Side-chain preferences of a minibinder against a TlpA family disulfide reductase

A cysteine, the first in a thioredoxin-like Cys-X-X-Cys motif, distinguishes this site on a TlpA family protein disulfide reductase from Propionibacteriales. All structures and binding outcomes described here come from computation, not measurement.

Target sequence: MSQRWRCRIALAGAALLTAACTGTGSSASSEPYRFHTRDASVRVDSPQLRKQKAAAGIESCPVTQRTSPATGGSRPGGSLPDVTLPCLGGGPDVNLSGLRGTPLVLNFWSQTCGPCRAESPLFQQVHEAAGNRVRVLGIDWQDPRPAYAIGFADELGLTYPQIADPDGATRAPMRITALPVTVLVDAHGQIVHTEFGAVDSVEELATLIDDQLGVPVATGLR

Starting 63-residue minibinder: MKVKIEGAEFYRDRIDGKIYAEVYSDNGLFFFELDDPDDVEELYDMFKNSDDDYELEELLRKR

Folding the sequences together gives this model.
């Protein structure tokens, strides 16, 4: 074949590849680093997601009303913000400022987070041991794939309620800049502790909860 | 606590319009706001070429 013939075939092949530029998709995995735009429009409630959630045995989100921030004295971490988030897989929306009356453990996670996967069963143990003395809630944070998030909870046997924050609405008001994060909240809606990074044992988690919230959950643990 | 960096991705958030580095580690995901898109390549080269472990508290402070 002449050089001109090979060049025309290569250009035609290159033109076909460039005509298929739509095939590069949103996944830019061919670069040494990826620069992309996150889509913000994620639906976390659908008939299929509701069916998946029900099959997984995940509890409904609490019903809340917007509440003014607590007004007692100086507070190290502030109050839970006036932010409304959808319930993962359907159910009532949750306004975080309305989470009062019971001490609270908020666990921020994502289904792509390996250390979140490692620690999440520890929160299930606390949920089972604590009864009504402390509430455990998950926040599936900046997760664009709610079906995979429900699958994550199902595989790990997590039954405590899961709130979704697909758009990262808690980033600024709660300073969420890493995963996993555990936020401890008193019965008045005050943030008393923020734990960055994975917890290593249920004993460590129980000690943290007792120290910060005054809730002795260790008696129910195995 | 030492944290080993395993990789990074960079993105523009469509809601706030800011550029973030999403950093993968053996102890979680970290999100760093970047002031300038030109810093993306510099930050990536720093993480890619580093064998250093990082202290968790320093990573959390530098965000």
């Amino acid at each position: 074949m002449s050089q001109r013939w090979r060049c025309r075939i290569a250009l035609a092949g290159a033109a076909l590849l460039t005509a298929a530029c739509t095939g590069t998709g949103s996944s830019a995995s061919s670069e040494p680093y990826r620069f992309h735009t996150r889509d913000a429009s994620v639906r976390v409630d659908s008939p299929q997601l509701r069916k998946q959630k029900a099959a997984a045995g995940i509890e409904s989100c609490p019903v809340t009303q917007r509440t003014s921030p607590a007004t007692g004295g100086s507070r190290p971490g502030g109050s839970l913000p006036d932010v409304t988030l959808p319930c993962l897989g359907g159910g009532p929306d949750v306004n975080l400022s309305g989470l009062r009356g019971t001490p609270l453990v908020l666990n921020f996670w994502s289904q792509t987070c390996g250390p979140c996967r490692a620690e999440s069963p520890l929160f299930q143990q606390v949920h089972e041991a604590a009864g009504n003395r402390v509430r455990v809630l998950g926040i599936d944070w900046q997760d664009p794939r709610p079906a995979y998030a429900i699958g994550f909870a199902d595989e790990l046997g997590l039954t405590y309620p899961q709130i979704a924050d697909p758009d990262g609405a808690t980033r600024a008001p709660m300073r969420i800049t890493a995963l996993p994060v555990t936020v401890l909240v008193d019965a008045h809606g005050q943030i008393v502790h923020t734990e960055f990074g994975a917890v290593d044992s249920v004993e460590e988690l129980a000690t943290l909860i007792d120290d910060q919230l005054g809730v002795p959950v260790a008696t129910g643990l195995r | 606590m030492k944290v080993k960096i395993e990789g990074a991705e960079f993105y523009r958030d469509r809601i706030d319009g800011k550029i973030y580095a999403e950093v993968y580690s053996d102890n979680g995901l970290f999100f760093f706001e970047l002031d300038d898109p030109d810093d993306v390549e510099e930050l990536y080269d720093m993480f890619k070429n580093s064998d250093d472990d990082y202290e968790l508290e320093e990573l959390l402070r530098k965000r």

The binder's first strand initially makes backbone hydrogen bonds with target Arg34 and His36, and its third strand with target Thr177 and Leu179. Each variant swaps binder residues in the baseline, the best design so far.

(1) Ile15Val + Leu29Ile + Tyr54Asn. Ile15 rests on target Asp167 and Leu29 on target Cys113 and Leu179, while Tyr54 has no steady partner. The mutant is predicted to bind about as well as the baseline, which stays. Its pose is uncertain, so tolerance of these swaps is a tentative inference.

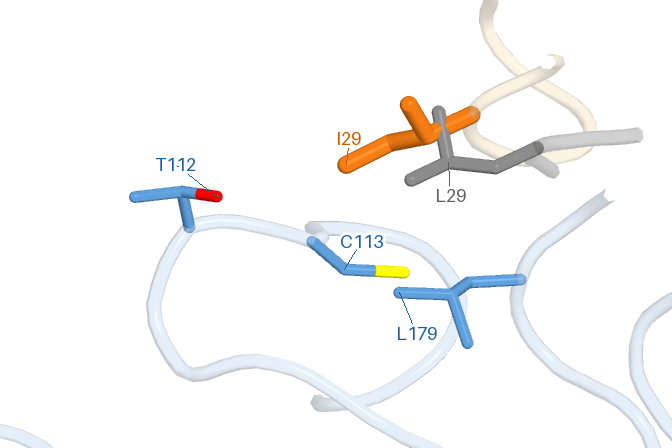
Leu29Ile beside target Thr112, Cys113 and Leu179, with the old side chain gray, the new one orange and target residues blue. Each close-up shows one of several predicted models, with close polar atoms joined by dashes; the description keeps to bonds found in a majority of the models.

(2) Arg12Ile + Ile15Val. First-strand Arg12 pairs its backbone with target His36, and loop residue Ile15 meets target Asp167. The computed effect on binding is unfavorable. No reliable pose emerges, but Ile15Val also occurs in the neutral first variant, so suspicion falls on Arg12Ile.

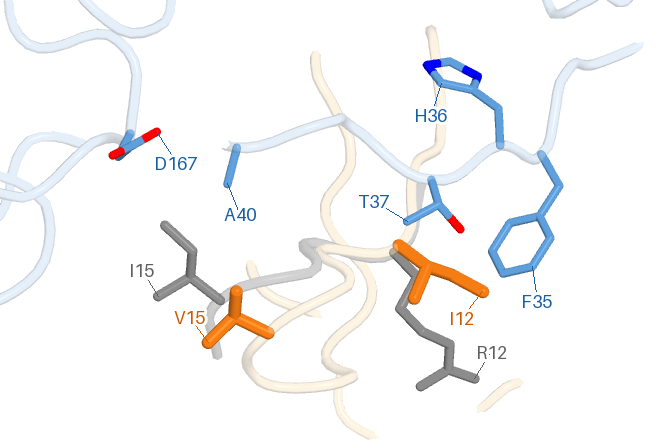
Arg12Ile + Ile15Val laid onto the earlier pose, near target His36, Thr37 and Asp167.

(3) Arg14Lys + Glu22Arg + Asp26Glu. Arg14 lies against target Arg38, with which Glu22 forms a salt bridge, and Asp26 grazes target Pro115. The swaps are predicted to improve binding and are carried forward. In a shifted pose, Lys14 forms a salt bridge with target Asp167 and binder Ile15 reaches target Ala169. These gains may outweigh placing Arg22 near the like-charged Arg38 and losing binder Arg12's backbone bond.

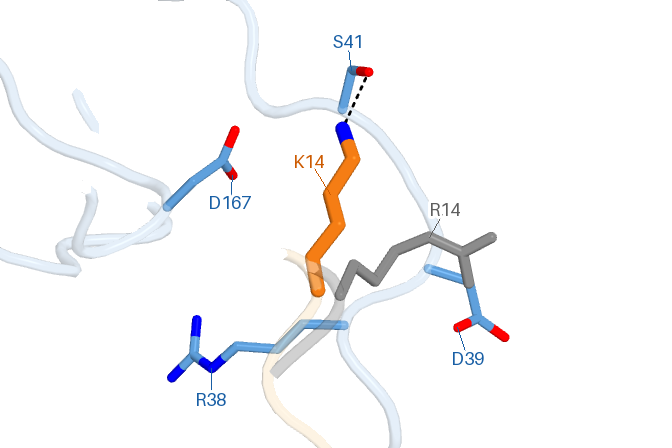
Arg14Lys near target Arg38 and Asp167, with the old binder laid onto the new pose.

(4) Pro37Glu + Phe47Lys. Loop residue Pro37 brushes target Arg8, while helical Phe47 packs against and hydrogen bonds with target Tyr33. The computed verdict is detrimental. The variant cannot be placed confidently, but losing either aromatic packing or proline's rigidity could be responsible.

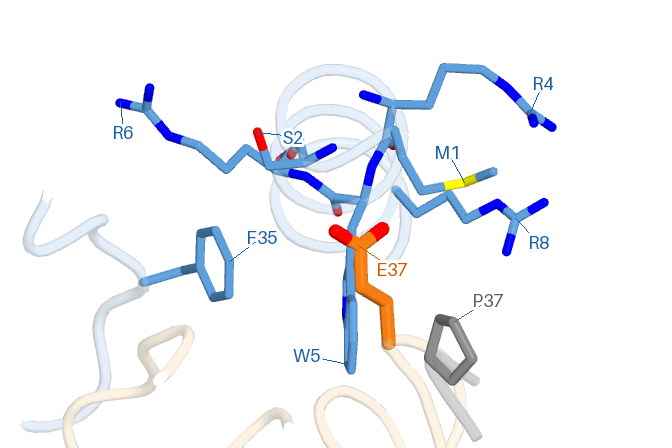
Pro37Glu laid onto the earlier pose, near target Trp5, Arg8 and Phe35.

(5) Tyr11Phe + Asp13Leu + Asp16Glu. Tyr11 lies on target His36 and Arg38 and hydrogen bonds to Gln142. Asp13 skirts target Gln142, Asp167 and Arg171, and Asp16 forms a salt bridge with that arginine. The mutant is expected to bind far less avidly than the baseline. Its pose is unresolved, though removing a hydroxyl and a carboxylate plausibly suits this polar patch poorly.

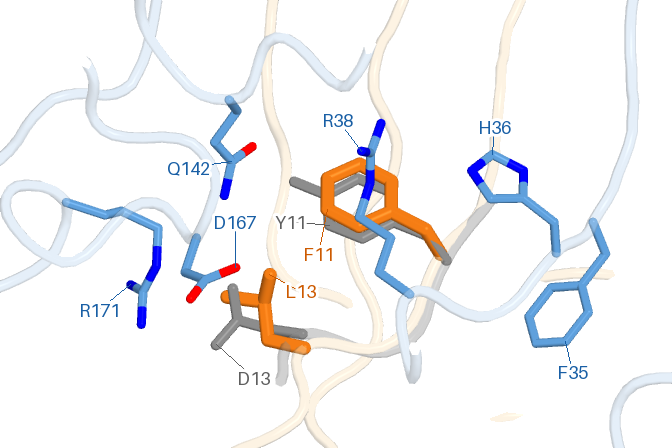
Tyr11Phe + Asp13Leu laid onto the earlier pose, near target His36, Gln142 and Arg171.

(6) Leu29Pro + Glu41Lys + Phe47Ile. Third-strand Leu29 covers target Cys113 and Leu179, pairing backbones with the latter. Glu41 has no steady partner, and Phe47 meets target Tyr33. The modelled effect on binding is strongly unfavorable. No dependable pose results. Proline, which lacks an amide hydrogen, may disrupt the strand pairing, although the helix swaps could contribute.

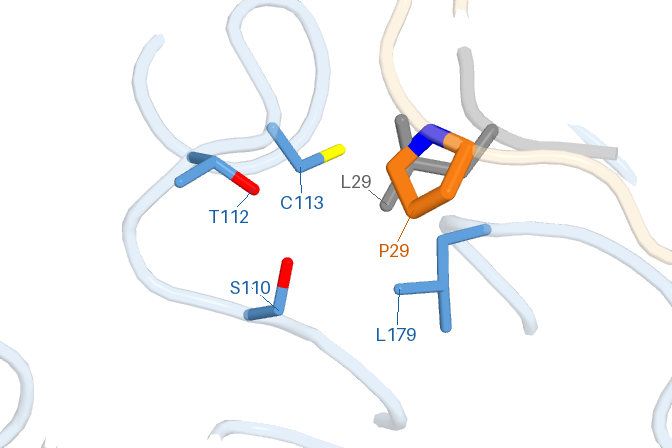
Leu29Pro beside target Cys113 and Leu179.

(7) Tyr20Arg + Asn27Leu + Leu29Ile. Second-strand Tyr20 packs against and hydrogen bonds to target Arg171, Asn27 skims target Pro115, Leu179 and Pro180, and Leu29 covers target Cys113 and Leu179. The swaps are predicted to strengthen binding and enter the baseline. The pose shifts, yet Ile29 and Leu27 keep their predecessors' contacts, and Arg20 lies against Arg171 despite the like charge. These contacts do not explain the gain.

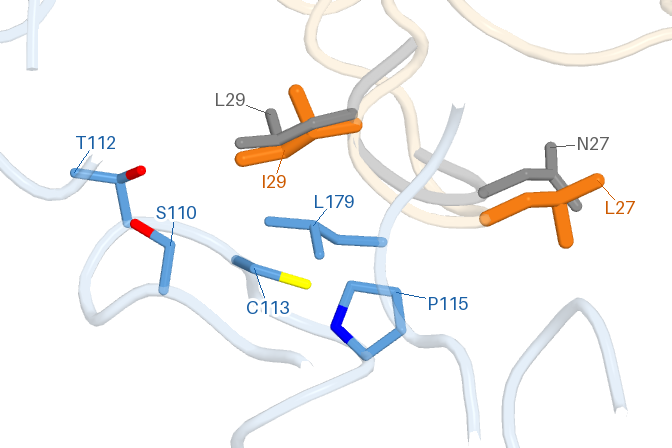
Leu29Ile + Asn27Leu beside target Cys113, Pro115 and Leu179.

(8) Ile19Arg + Arg63Leu. Second-strand Ile19 rests on target Phe35, and terminal Arg63 currently has no steady partner. The computed verdict is beneficial, and this variant becomes the baseline. Arg19 retains Phe35, while Leu63 settles on target Thr177. As the pose shifts, binder Arg12 regains its backbone bond, and binder Leu34 and Glu41 meet target Phe35 and Tyr33, respectively. The added packing may compensate for salt bridges lost by binder Lys14 and Asp16.

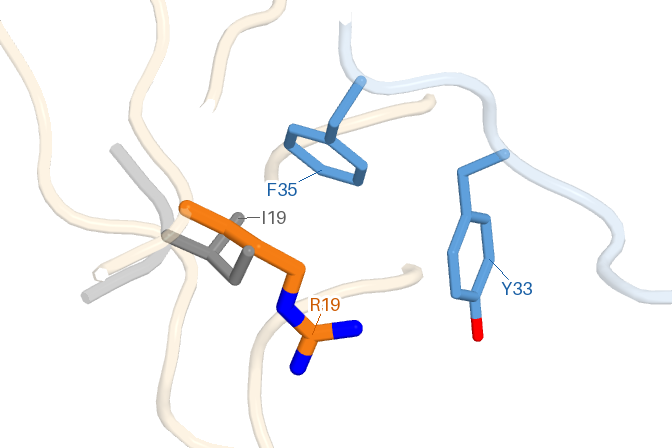
Ile19Arg beside target Tyr33 and Phe35.

(9) Arg12Glu + Pro37Glu. Arg12 pairs backbones with target His36 and leans on target Thr37, whereas binder Pro37 has no lasting contact. The mutant is predicted to bind less avidly than the baseline. Glu12 keeps the backbone bond but loses Thr37, and binder Tyr44 releases target Arg34 and Phe35. As variant 2 also suggests, arginine's long side chain may be useful here.

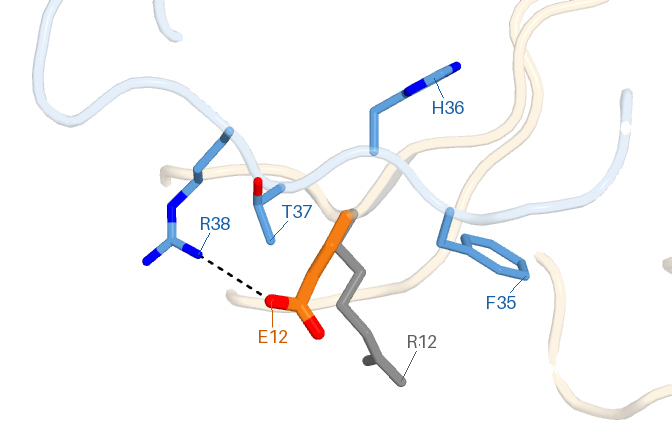
Arg12Glu beside target His36 and Thr37.

(10) Ile15Thr + Pro37Glu + Tyr44Leu. Ile15 spans target Asp167 and Ala169, and Pro37 lacks a steady partner. Helical Tyr44 packs against target Tyr33 and Phe35 and hydrogen bonds to the Arg34 backbone between them. The computed effect on binding is unfavorable. In a shifted pose, Thr15 keeps only Asp167 and Leu44 only Tyr33, suggesting that the smaller side chains underfill both sites.

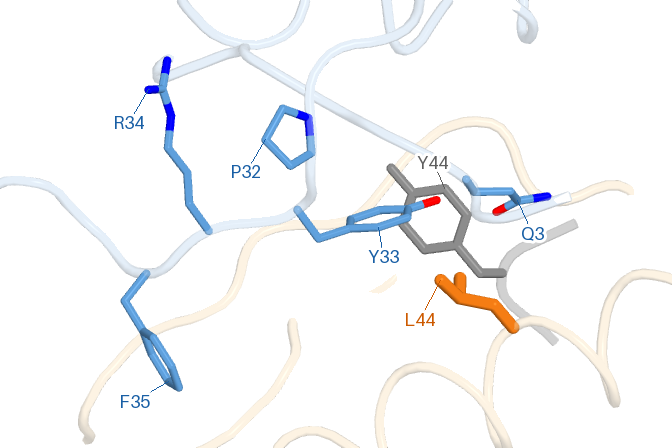
Tyr44Leu beside target Tyr33, Arg34 and Phe35.

(11) Arg12Glu + Ile15Thr + Tyr44Leu. Arg12 engages target His36 and Thr37, Ile15 target Asp167 and Ala169, and Tyr44 target Tyr33 through Phe35. The swaps are predicted to weaken binding. The pose moves, and the new residues retain only His36, Asp167 and Tyr33, respectively. Binder Pro37 is intact here, so reduced packing is a plausible cause shared with the previous two variants.

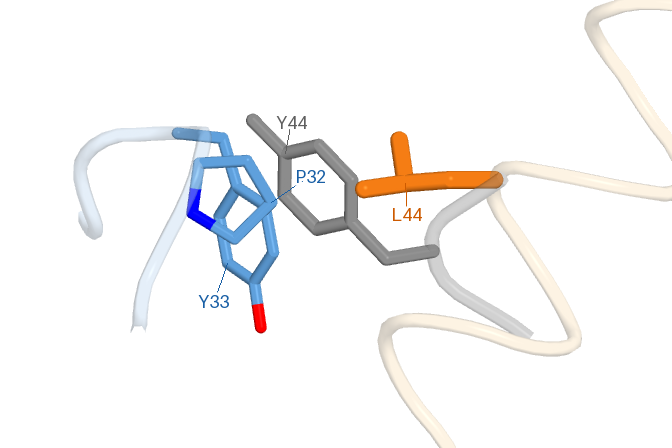
Tyr44Leu near target Pro32 and Tyr33, with the old binder laid onto the new pose.

(12) Gly7Glu + Ala8Ile + Ile15Thr. First-strand Gly7 and Ala8 make no steady contact, while Ile15 spans target Asp167 and Ala169. The computed verdict is detrimental. Glu7 and Ile8 find no partner, Thr15 loses Ala169, and binder Tyr44 leaves target Arg34 and Phe35. A hydrophobic residue at position 15 again seems preferable, although that swap is not isolated.

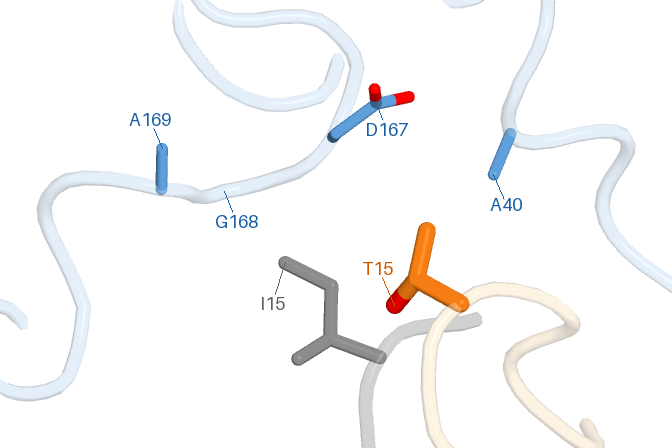
Ile15Thr beside target Asp167, Gly168 and Ala169.

(13) Phe31Leu + Leu34Tyr + Tyr44Arg. Third-strand Phe31 nestles among target Trp141, Thr177 and Leu179, pairing backbones with Thr177. Leu34 touches target Phe35, and Tyr44 engages target Tyr33 through Phe35. The mutant is expected to bind far less avidly than the baseline. It has no trustworthy pose, but removing aromatic rings from two separate patches may loosen both.

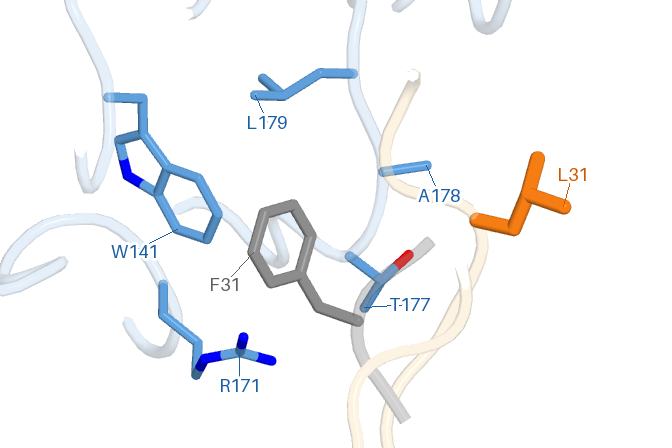
Phe31Leu laid onto the earlier pose, near target Trp141, Thr177 and Leu179.

(14) Lys14Ile + Glu26Arg + Glu41Thr. Lys14 hydrogen bonds to target Ser41 and the Ala40 backbone, Glu26 grazes target Pro115, and Glu41 rests on target Tyr33. The modelled effect on binding is unfavorable. In an altered pose, Ile14 lies along target Arg38 through Ala40 and gains a backbone bond, Arg26 remains peripheral, and Thr41 loses Tyr33. The new contacts apparently fail to replace the old.

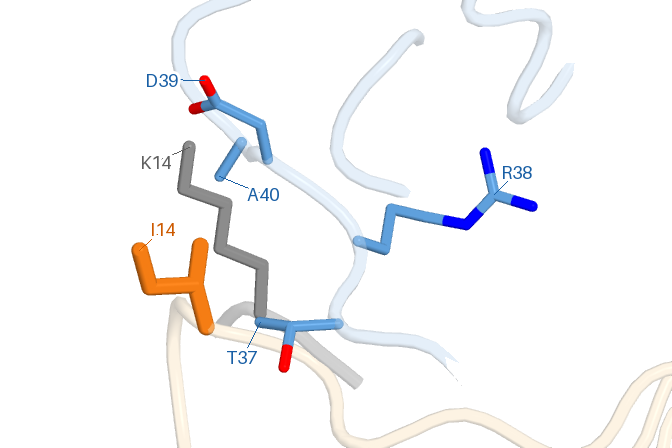
Lys14Ile near target Arg38, Asp39 and Ala40, with the old binder laid onto the new pose.

(15) Arg19Phe + Arg20Tyr + Leu27His. Arg19 lies on target Phe35 and Arg20 on target Arg171, while Leu27 skims target Pro115, Leu179 and Pro180. The swaps are predicted to weaken binding greatly. The replacements keep the same partners, so local contacts do not explain the loss. The shifted pose, in which binder Tyr44 leaves target Arg34 and Phe35, may contribute.

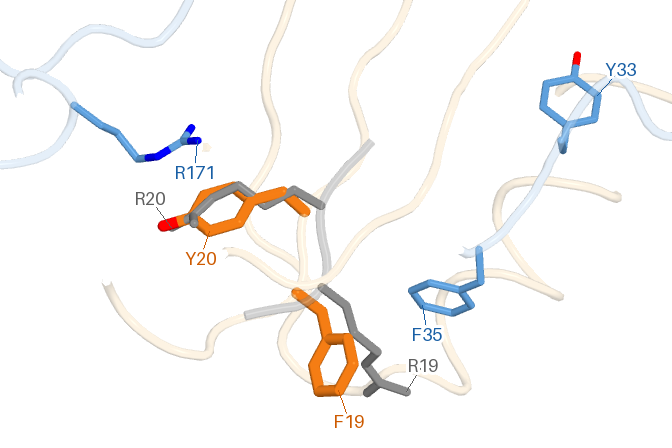
Arg20Tyr + Arg19Phe beside target Tyr33, Phe35 and Arg171.

(16) Arg20Tyr + Tyr44Lys + Leu63Arg. Arg20 meets target Arg171, Tyr44 target Tyr33 through Phe35, and Leu63 target Thr177. The computed verdict is detrimental. With the pose displaced, Tyr20 retains Arg171, but Lys44 scarcely reaches Tyr33 and Arg63 has no steady partner. Lost packing at both sites is a likely cause.

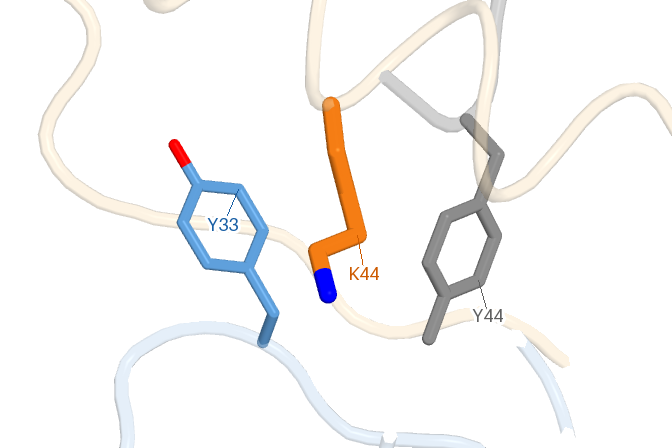
Tyr44Lys near target Tyr33, with the old binder laid onto the new pose.

The best design is variant 8, which carries Arg14Lys + Ile19Arg + Tyr20Arg + Glu22Arg + Asp26Glu + Asn27Leu + Leu29Ile + Arg63Leu. Its interface is modelled with confidence, and it is predicted to bind far better than the starting design.

Final sequence: MKVKIEGAEFYRDKIDGKRRARVYSELGIFFFELDDPDDVEELYDMFKNSDDDYELEELLRKL

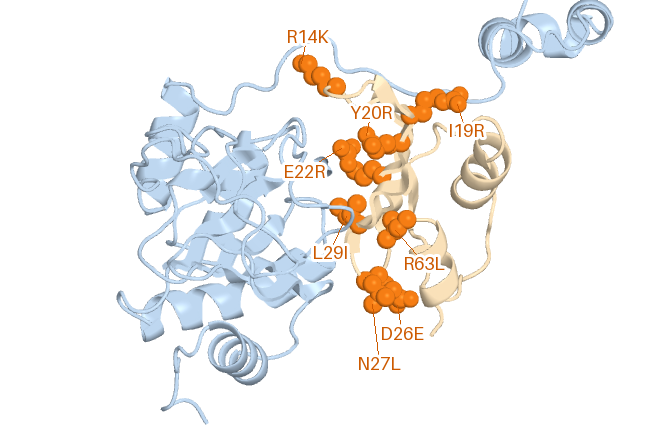
The whole final complex, with the target pale blue, the binder pale orange and side chains that differ from the start as orange spheres.

The predictions favor a binder anchored by backbone pairing on two strands: positions 10 and 12 with target His36, and positions 29 and 31 with target Leu179 and Thr177. They favor a branched aliphatic side chain at 29 against target Cys113, phenylalanine at 31 against target Trp141, and tyrosine at 44, which can both pack against target Tyr33 and Phe35 and hydrogen bond to the intervening backbone.

Around these anchors, the favored binder has arginine at 12, lysine as a hydrogen bond donor at 14, hydrophobic isoleucine at 15, leucine at 63, and polar groups at 11 and 13. Arginines at 19, 20 and 22 are accommodated, even though the last two lie near target arginines.

The predictions disfavor proline at 29, nonaromatic residues at 31 or 44, threonine at 15, and replacement of binder Pro37 or Phe47. Because every variant combines swaps, these preferences remain inferences, best supported where the pattern recurs, as at positions 12, 15 and 44.